The surface this nanobody covers is a mostly helical patch on a late competence development ComFB family protein from an unclassified Pseudoalteromonas. The patch mixes charged, polar and hydrophobic side chains.

Target sequence, possibly one domain of the protein: MSFYDDVHNYYEKLVTEEVIRQQLHQMYDSNLLADLCCTALNQLPPRYIRSDVDMAFYLSINEAEQMQNRAAAAIEVARSLISQRGTDAEYRQTPR

Starting nanobody: EVQLVESGGGLVQAGGSLRLSCVASGITLKGYLNAWYRQPPGNERDWVATIYESTIDYADSVKGRFTVSRDNAKNTLYLQMNSLEPEDTATYYCWDLRKNIWGQGTLVTVSS

This is the structural model for those sequences.
């Protein structure tokens, strides 16, 4: 086990789960999807955890739901911001 | 150093099969969204399939013929391609969302 792979921001998981739930991975090309996730994460406070920690042990059901709702809200803000910058040339590009 | 390296491409007859591998180093694939893309000659890169935990999605053009899997112990992403058609000819790339990083690609040529 790598010690440096053991620490991550839990909101990365929640943001990724929201991407899958909304099927955004099918809607945006790779660069736009990466930008969306980055924008969403910048709306969220960091919550660092170790990879081997069971979050159910540390979070009540209400806290887990609140964090999930914050991640969902951050995604909606990010979608709006990307749409506002919208050259509206929402097109698939060859990844650079 | 963070790297994704695809392999397994080659020349195959229509109707044949190939299995592509993407080995990651310097980054752990487990727990993150990974995808396969392909770039047909002279065309833009197209999405092929995505895997995140137990969720796997495919582009309509490959659904039923291609299968994605990940071996977390080997830190390797796979693409099993069956019933290959000439239209599947492309350079295939693996991609990791967290680092927004691509492999160098592996060429698949399907002859009619």
């Amino acid at each position: 086990m790598s010690f440096y792979d053991d620490v991550h921001n839990y909101y990365e998981k929640l943001v990724t789960e929201e991407v899958i739930r909304q099927q955004l991975h099918q809607m945006y090309d790779s660069n736009l999807l990466a930008d969306l996730c980055c924008t969403a994460l910048n709306q969220l406070p960091p919550r660092y955890i170790r990879s081997d920690v069971d979050m159910a042990f540390y979070l009540s059901i209400n806290e887990a739901e609140q964090m999930q709702n914050r991640a969902a809200a951050a995604i909606e803000v990010a979608r709006s911001l990307i749409s506002q910058r919208g050259t509206d040339a929402e097109y698939r590009q060859t990844p650079r | 150093e963070v790297q994704l390296v695809e392999s397994g491409g080659g020349l195959v007859q229509a109707g044949g099969s190939l299995r592509l591998s993407c080995v990651a180093s310097g980054i752990t694939l487990k727990g993150y969204l990974n995808a396969w893309y392909r770039q047909p000659p002279g065309n833009e890169r197209d999405w092929v399939a995505t895997i995140y935990e137990s969720t796997i999605d495919y582009a309509d053009s490959v659904k039923g013929r291609f299968t994605v899997s990940r071996d977390n112990a080997k830190n390797t992403l796979y693409l099993q391609m069956n019933s290959l058609e000439p239209e599947d000819t492309a350079t295939y790339y693996c991609w990791d969302l967290r680092k927004n990083i691509w492999g160098q690609g592996t060429l698949v040529t399907v002859s009619s």

Numbering runs sequentially along each chain and follows no antibody scheme. At the start, the binder's CDR1 and CDR2 lie against target T16 and I20, and CDR2 also reaches K13, H25 and Q26. CDR3 meets target E12 and the stretch from S30 to C37. All structures and binding effects here come from computation, with none measured. Each trial mutates the binder and is compared with the reference, the best design so far.

Q: Binder D57, in CDR2, hydrogen-bonds to target H25 and Q26. What does D57S do?

A: Predicted affinity decreases, and the starting design remains the reference. The variant has no reliable modelled pose. Serine is shorter and uncharged, so it may be unable to replace the carboxylate's interactions.

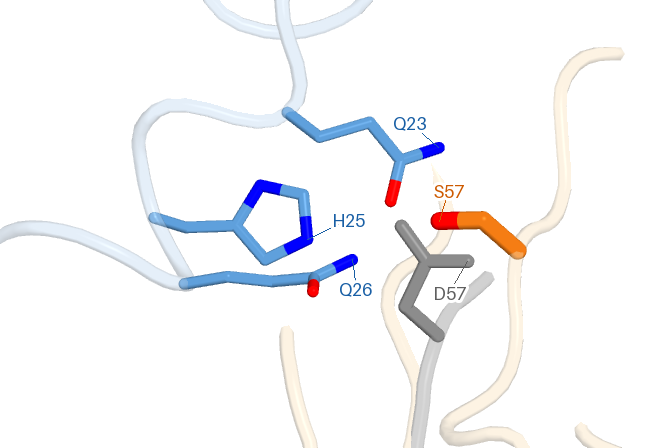
D57S beside target Q23, H25 and Q26, with the old side chain in gray, the new one in orange and target residues in blue. Each close-up shows one of several predicted models, with close polar atoms joined by dashes; the text goes by what most predictions agree on, which may be fewer bonds.

Q: Binder T50, also in CDR2, rests against target H25. How does T50L fare?

A: It is a better predicted binder and becomes the reference. L50 keeps the contact with H25 and also reaches target I20. The longer, nonpolar side chain probably fills space between them that threonine leaves open.

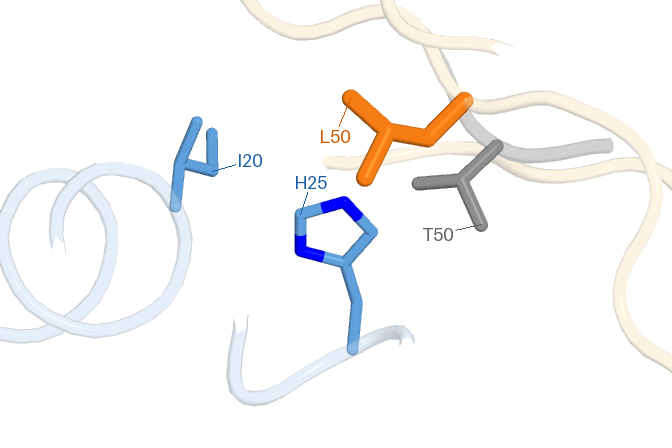
T50L with target I20 and H25.

Q: Binder L50 now lies against target I20 and H25. What happens with L50R?

A: Predicted affinity decreases sharply, so leucine stays. No convincing pose emerges. A long, charged side chain is probably hard to accommodate against the hydrocarbon of I20, where it would lose access to water.

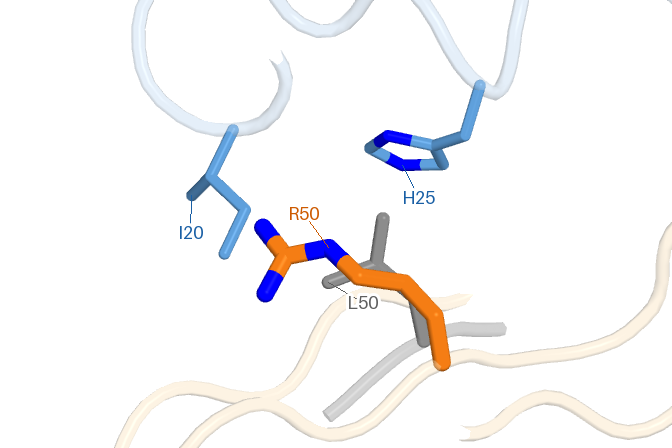
L50R near target I20 and H25.

Q: Binder L33, in CDR1, contacts target T16 and I20, while binder D57 bonds to H25 and Q26. What is the effect of L33V/D57L?

A: The pair is expected to reduce affinity greatly and is dropped. The binder cannot be placed with confidence. Valine shortens a hydrophobic contact and leucine removes a hydrogen-bonding group, and either or both could be responsible.

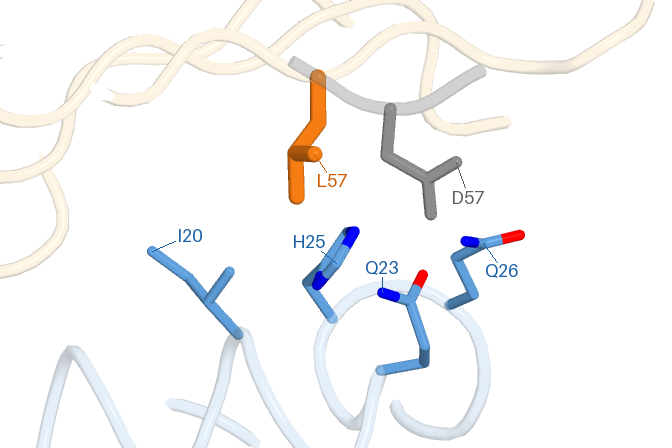
D57L with target I20, Q23, H25 and Q26.

Q: The ring of binder Y52, in CDR2, sits on target T16 and I20. How does Y52R compare?

A: This is a much poorer predicted binder, and the reference is unchanged. Its pose is uncertain. Although target E12 and E17 are nearby, arginine's charge apparently cannot make up for losing an aromatic ring over the helix.

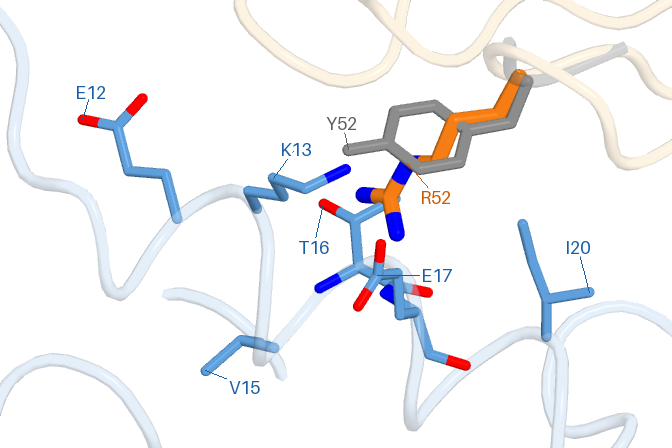
Y52R laid onto the reference pose, with target residues including E12, T16, E17 and I20.

Q: Binder D57 hydrogen-bonds to target H25 and Q26. What follows from D57E, which keeps the charge and adds a methylene?

A: Predicted affinity increases, and E57 joins L50 in the reference. The glutamate gives up aspartate's hydrogen bonds and leans on target I20. Elsewhere, binder framework residue Y37 gains a hydrogen bond to the backbone of target H25, and binder N100 now touches and bonds to target S30. The benefit may come from better seating of the whole interface as much as from the new side chain.

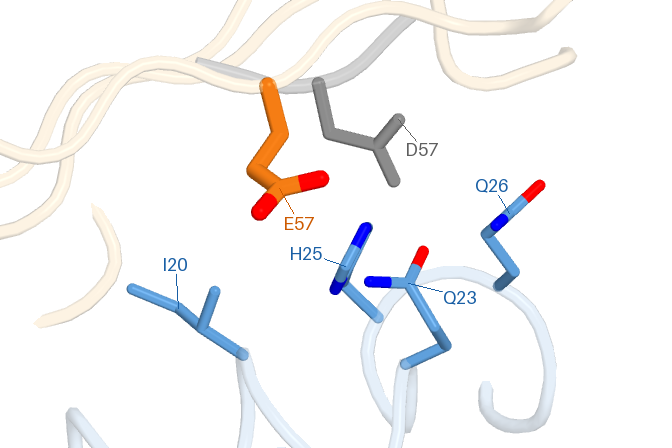
D57E among target I20, Q23, H25 and Q26.

Q: Binder N34, in CDR1, has no lasting contact with the target. What does N34T do?

A: Predicted affinity is essentially unchanged, and N34 is retained. Threonine makes no consistent contact either, which fits a position with little direct part in the interface.

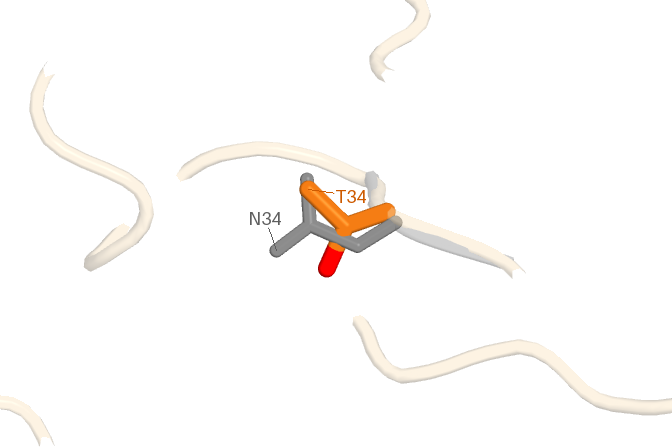
N34T, with no target residue close enough to be drawn.

Q: Binder Y32, in CDR1, grazes target E12. Binder N100, in CDR3, hydrogen-bonds to target S30 and N31 and lies against S30 and A34. What about Y32R/N100L?

A: The result is a poorer predicted binder, which is set aside. R32 forms a salt bridge with target D5, but L100 keeps only the contact with A34. The pose moves: binder Y37 loses its bond to H25 and touches S30, while binder L50 and L97 leave target I20 and L33, respectively. These losses seem to outweigh the new salt bridge, though the mutations cannot be judged separately.

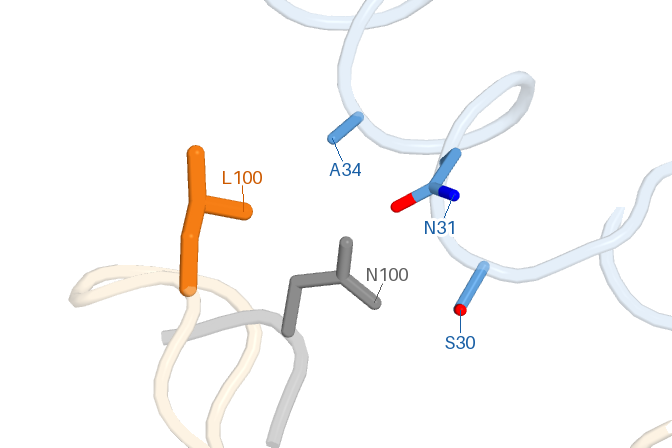
N100L with target S30, N31 and A34.

Q: Binder Y52 covers target K13, T16 and I20, and binder W95, in CDR3, covers target S30 and L33. How does Y52T/W95D fare?

A: Predicted affinity falls steeply, and both aromatic residues stay. The variant finds no dependable pose. Losing large rings from both parts of the site probably removes much buried surface, and aspartate would put a charge beside target L33. The share due to each mutation is unknown.

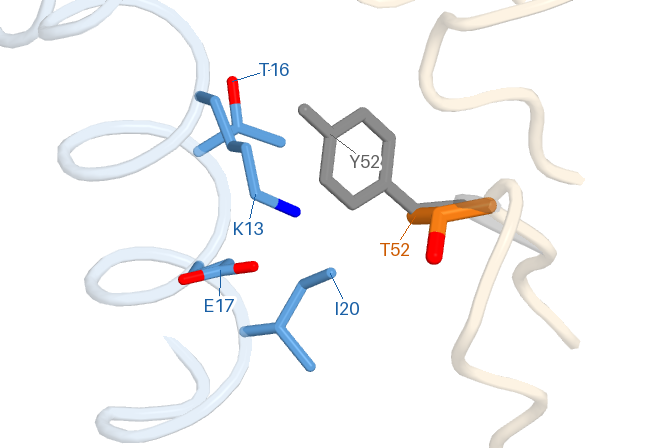
Y52T laid onto the reference pose, with target K13, T16, E17 and I20.

Q: In CDR2, binder E53 forms a salt bridge with target K13 but lies near the like-charged E17, and binder T55 only brushes target I20. What does E53F/T55F give?

A: It gives a far poorer predicted binder and is not carried forward. F55 does settle on I20, and binder L97 gains contact with target A34, but F53 hardly meets K13. The salt bridge is gone, the pose shifts, and binder Y37 loses its bond to H25. Added hydrophobic contact appears not to compensate for these losses.

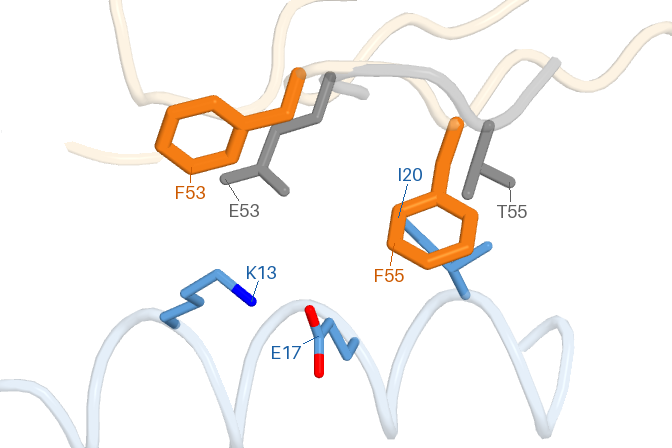
E53F/T55F with target K13, E17 and I20.

Q: Binder L33 touches target T16 and I20, and binder L50 touches I20 and H25. What happens with L33A/L50Q?

A: A large decrease in affinity is predicted, so both leucines remain. There is no trustworthy pose to inspect. One side chain shrinks and the other turns polar, which together probably strip away much of the nonpolar cover around I20.

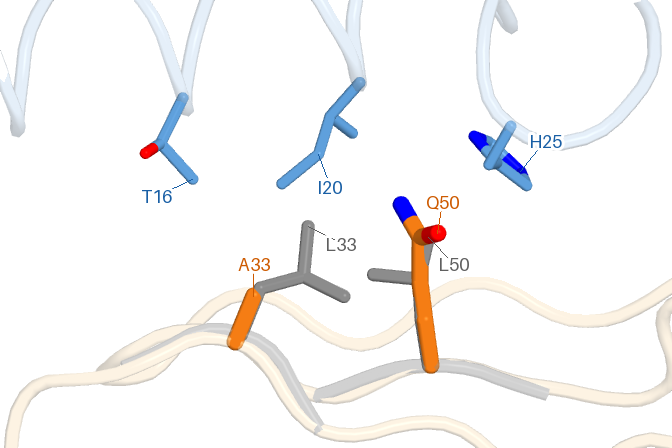
L33A/L50Q laid onto the reference pose, with target T16, I20 and H25.

Q: Binder S54, in CDR2, makes no regular target contact, and binder E57 leans on target I20. What is the effect of S54D/E57D?

A: These mutations are expected to reduce affinity, and the reference stands. D54 remains out of contact, while D57 recovers its bonds to target H25 and Q26. The pose shifts and binder L97 reaches target A34, but the Y37 bond to H25 and the N100 contacts with S30 disappear. This reverses the gains seen with D57E and so points to position 57, although S54D may contribute.

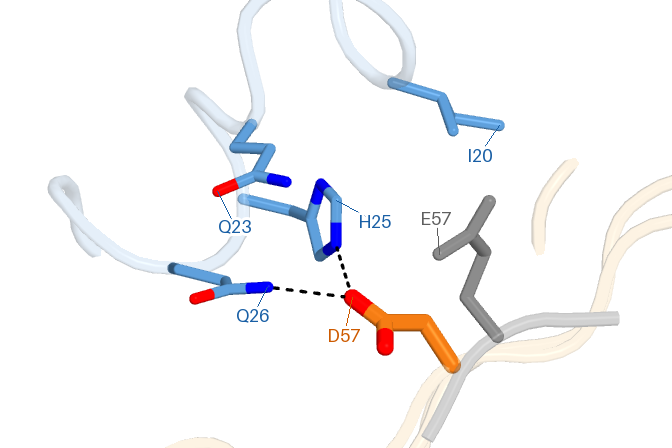
E57D beside target I20, Q23, H25 and Q26.

Q: Binder L50 spans target I20 and H25. How does L50P compare?

A: The proline variant is a much poorer predicted binder and is discarded. Its placement on the target is unresolved. Proline lacks leucine's reach and has no backbone NH, so it may both leave a gap and distort the local fold.

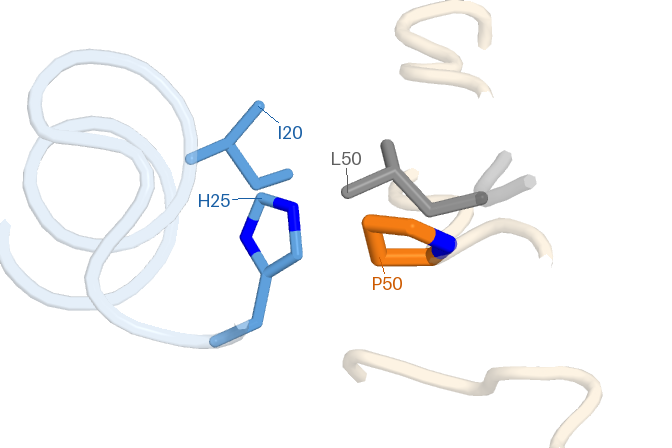
L50P with target I20 and H25.

Q: Binder Y32 just reaches target E12, and binder Y52 lies across K13, T16 and I20. What does Y32I/Y52W do?

A: Predicted affinity decreases, leaving the reference as it is. I32 has no stable contact. W52 keeps tyrosine's partners and adds target E17, yet binder Y37 loses its bond to H25. The bulkier ring may nudge the binder out of position, but an effect of Y32I cannot be excluded.

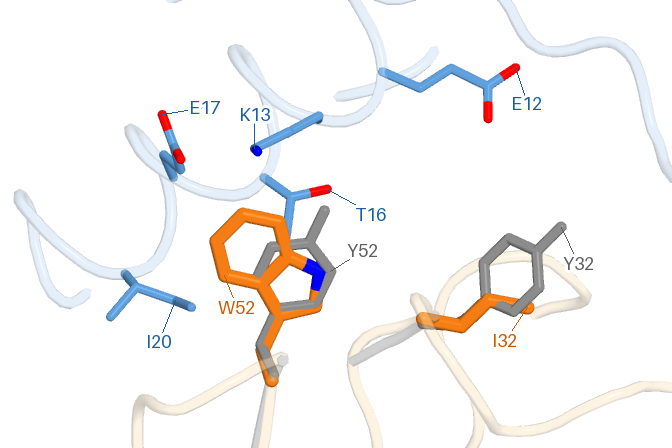
Y32I/Y52W near target E12, K13, T16, E17 and I20.

Q: With binder Y32 still grazing target E12, and Y52 on K13, T16 and I20, what does Y32H/Y52F do?

A: This pair is expected to enhance affinity, and both mutations enter the reference. H32 makes no persistent contact. F52 lies on target K13, T16, E17 and I20, and binder E53 now presses against K13 as well as pairing with its charge. Removing the hydroxyl may let the ring fit more closely without extra bulk, though neither mutation is tested alone.

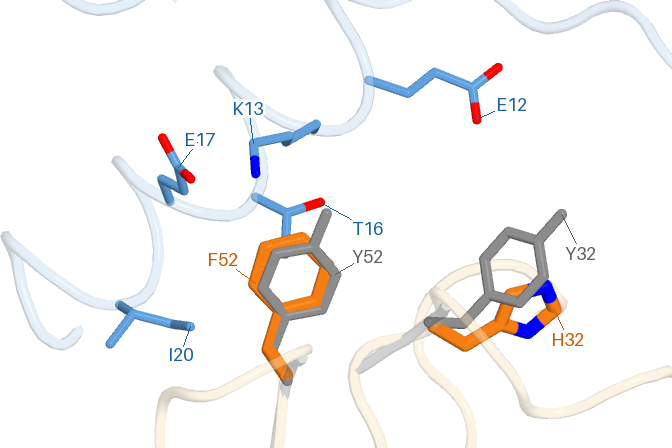
Y32H/Y52F near target E12, K13, T16, E17 and I20.

Q: Binder L50 contacts target I20 and H25. What happens when L50T restores the starting residue in this background?

A: Predicted affinity drops a long way, so L50 is kept. T50 hydrogen-bonds to H25 but no longer reaches I20. That bond seems a poor exchange for leucine's nonpolar packing.

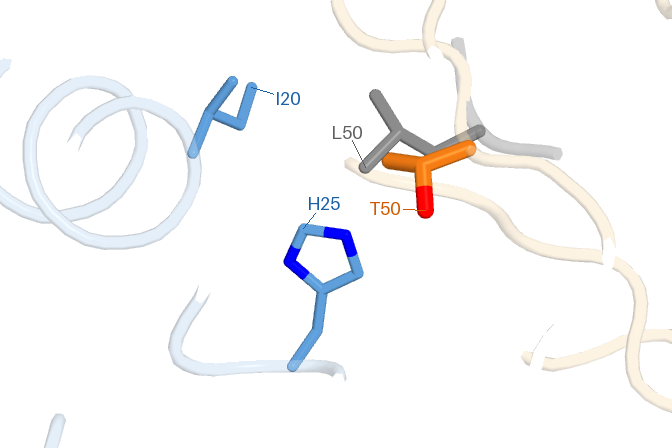
L50T with target I20 and H25.

Q: Binder L50 rests on target I20 and H25, and binder R98, in CDR3, forms a salt bridge with target E12. How does L50F/R98K fare?

A: It is a far poorer predicted binder and is not adopted. F50 touches the same residues as leucine and K98 keeps the salt bridge, but binder Y37 loses its bond to the H25 backbone. The rigid ring may crowd that region, although this trial cannot separate the two mutations.

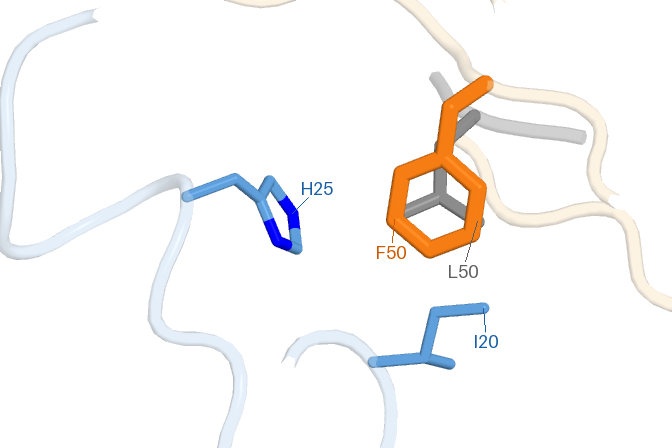
L50F against target I20 and H25.

Q: Binder R98 pairs with target E12. What does R98K do by itself?

A: Predicted affinity stays about level, and the reference keeps R98. Lysine preserves the salt bridge, so either positive side chain appears to serve. This makes L50F the likely cause of the previous trial's large loss.

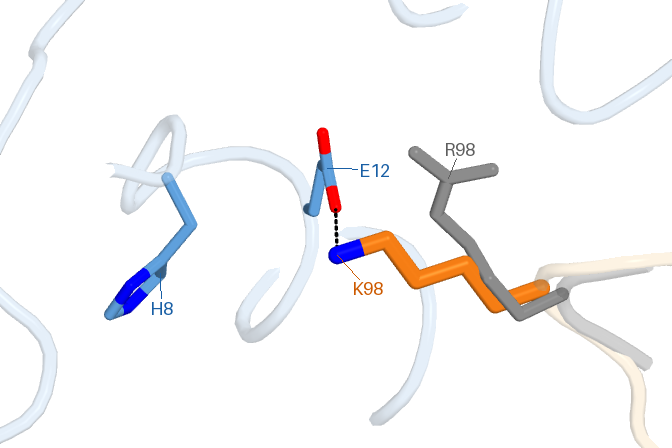
R98K with target H8 and E12.

The best design overall carries Y32H/T50L/Y52F/D57E. It is a far better predicted binder than the starting nanobody, and its interface is modelled with confidence.

Final sequence: EVQLVESGGGLVQAGGSLRLSCVASGITLKGHLNAWYRQPPGNERDWVALIFESTIEYADSVKGRFTVSRDNAKNTLYLQMNSLEPEDTATYYCWDLRKNIWGQGTLVTVSS

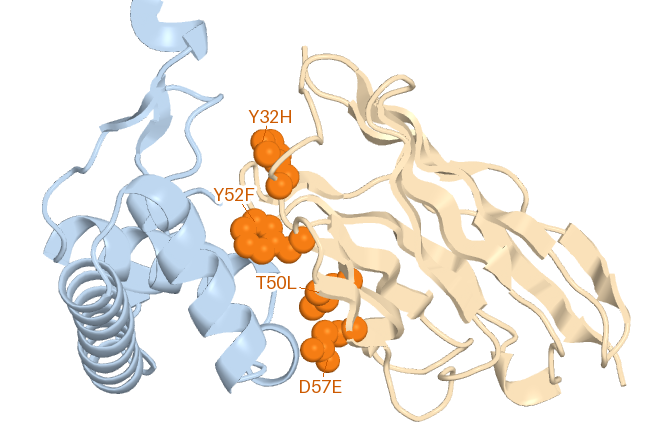
The final complex, with the target in pale blue, the binder in pale orange and the side chains that differ from the start as orange spheres.

The predictions favor a closely fitted, largely nonpolar cover around target T16, I20 and H25. Binder position 50 does best with leucine, while threonine, arginine, proline and probably phenylalanine suit it poorly. Position 52 favors an aromatic ring, with phenylalanine leading when accompanied by H32. Position 57 prefers glutamate, which reaches I20, to aspartate or serine. Binder L33 and W95 supply further hydrophobic contact and look worth keeping, although both are changed only in pairs.

Around this core, the modelled interface pairs an acid at binder 53 with target K13, and arginine or lysine at 98 with target E12. Binder N100 supplies hydrogen bonds to target S30 and N31. The bond from binder Y37 to the backbone of target H25 is a useful sign of fit, since every variant seen to lose it is a poorer predicted binder. The predictions argue against placing positive charge at 50 or 52, shrinking the core side chains, or gaining a local contact at the cost of the surrounding interface.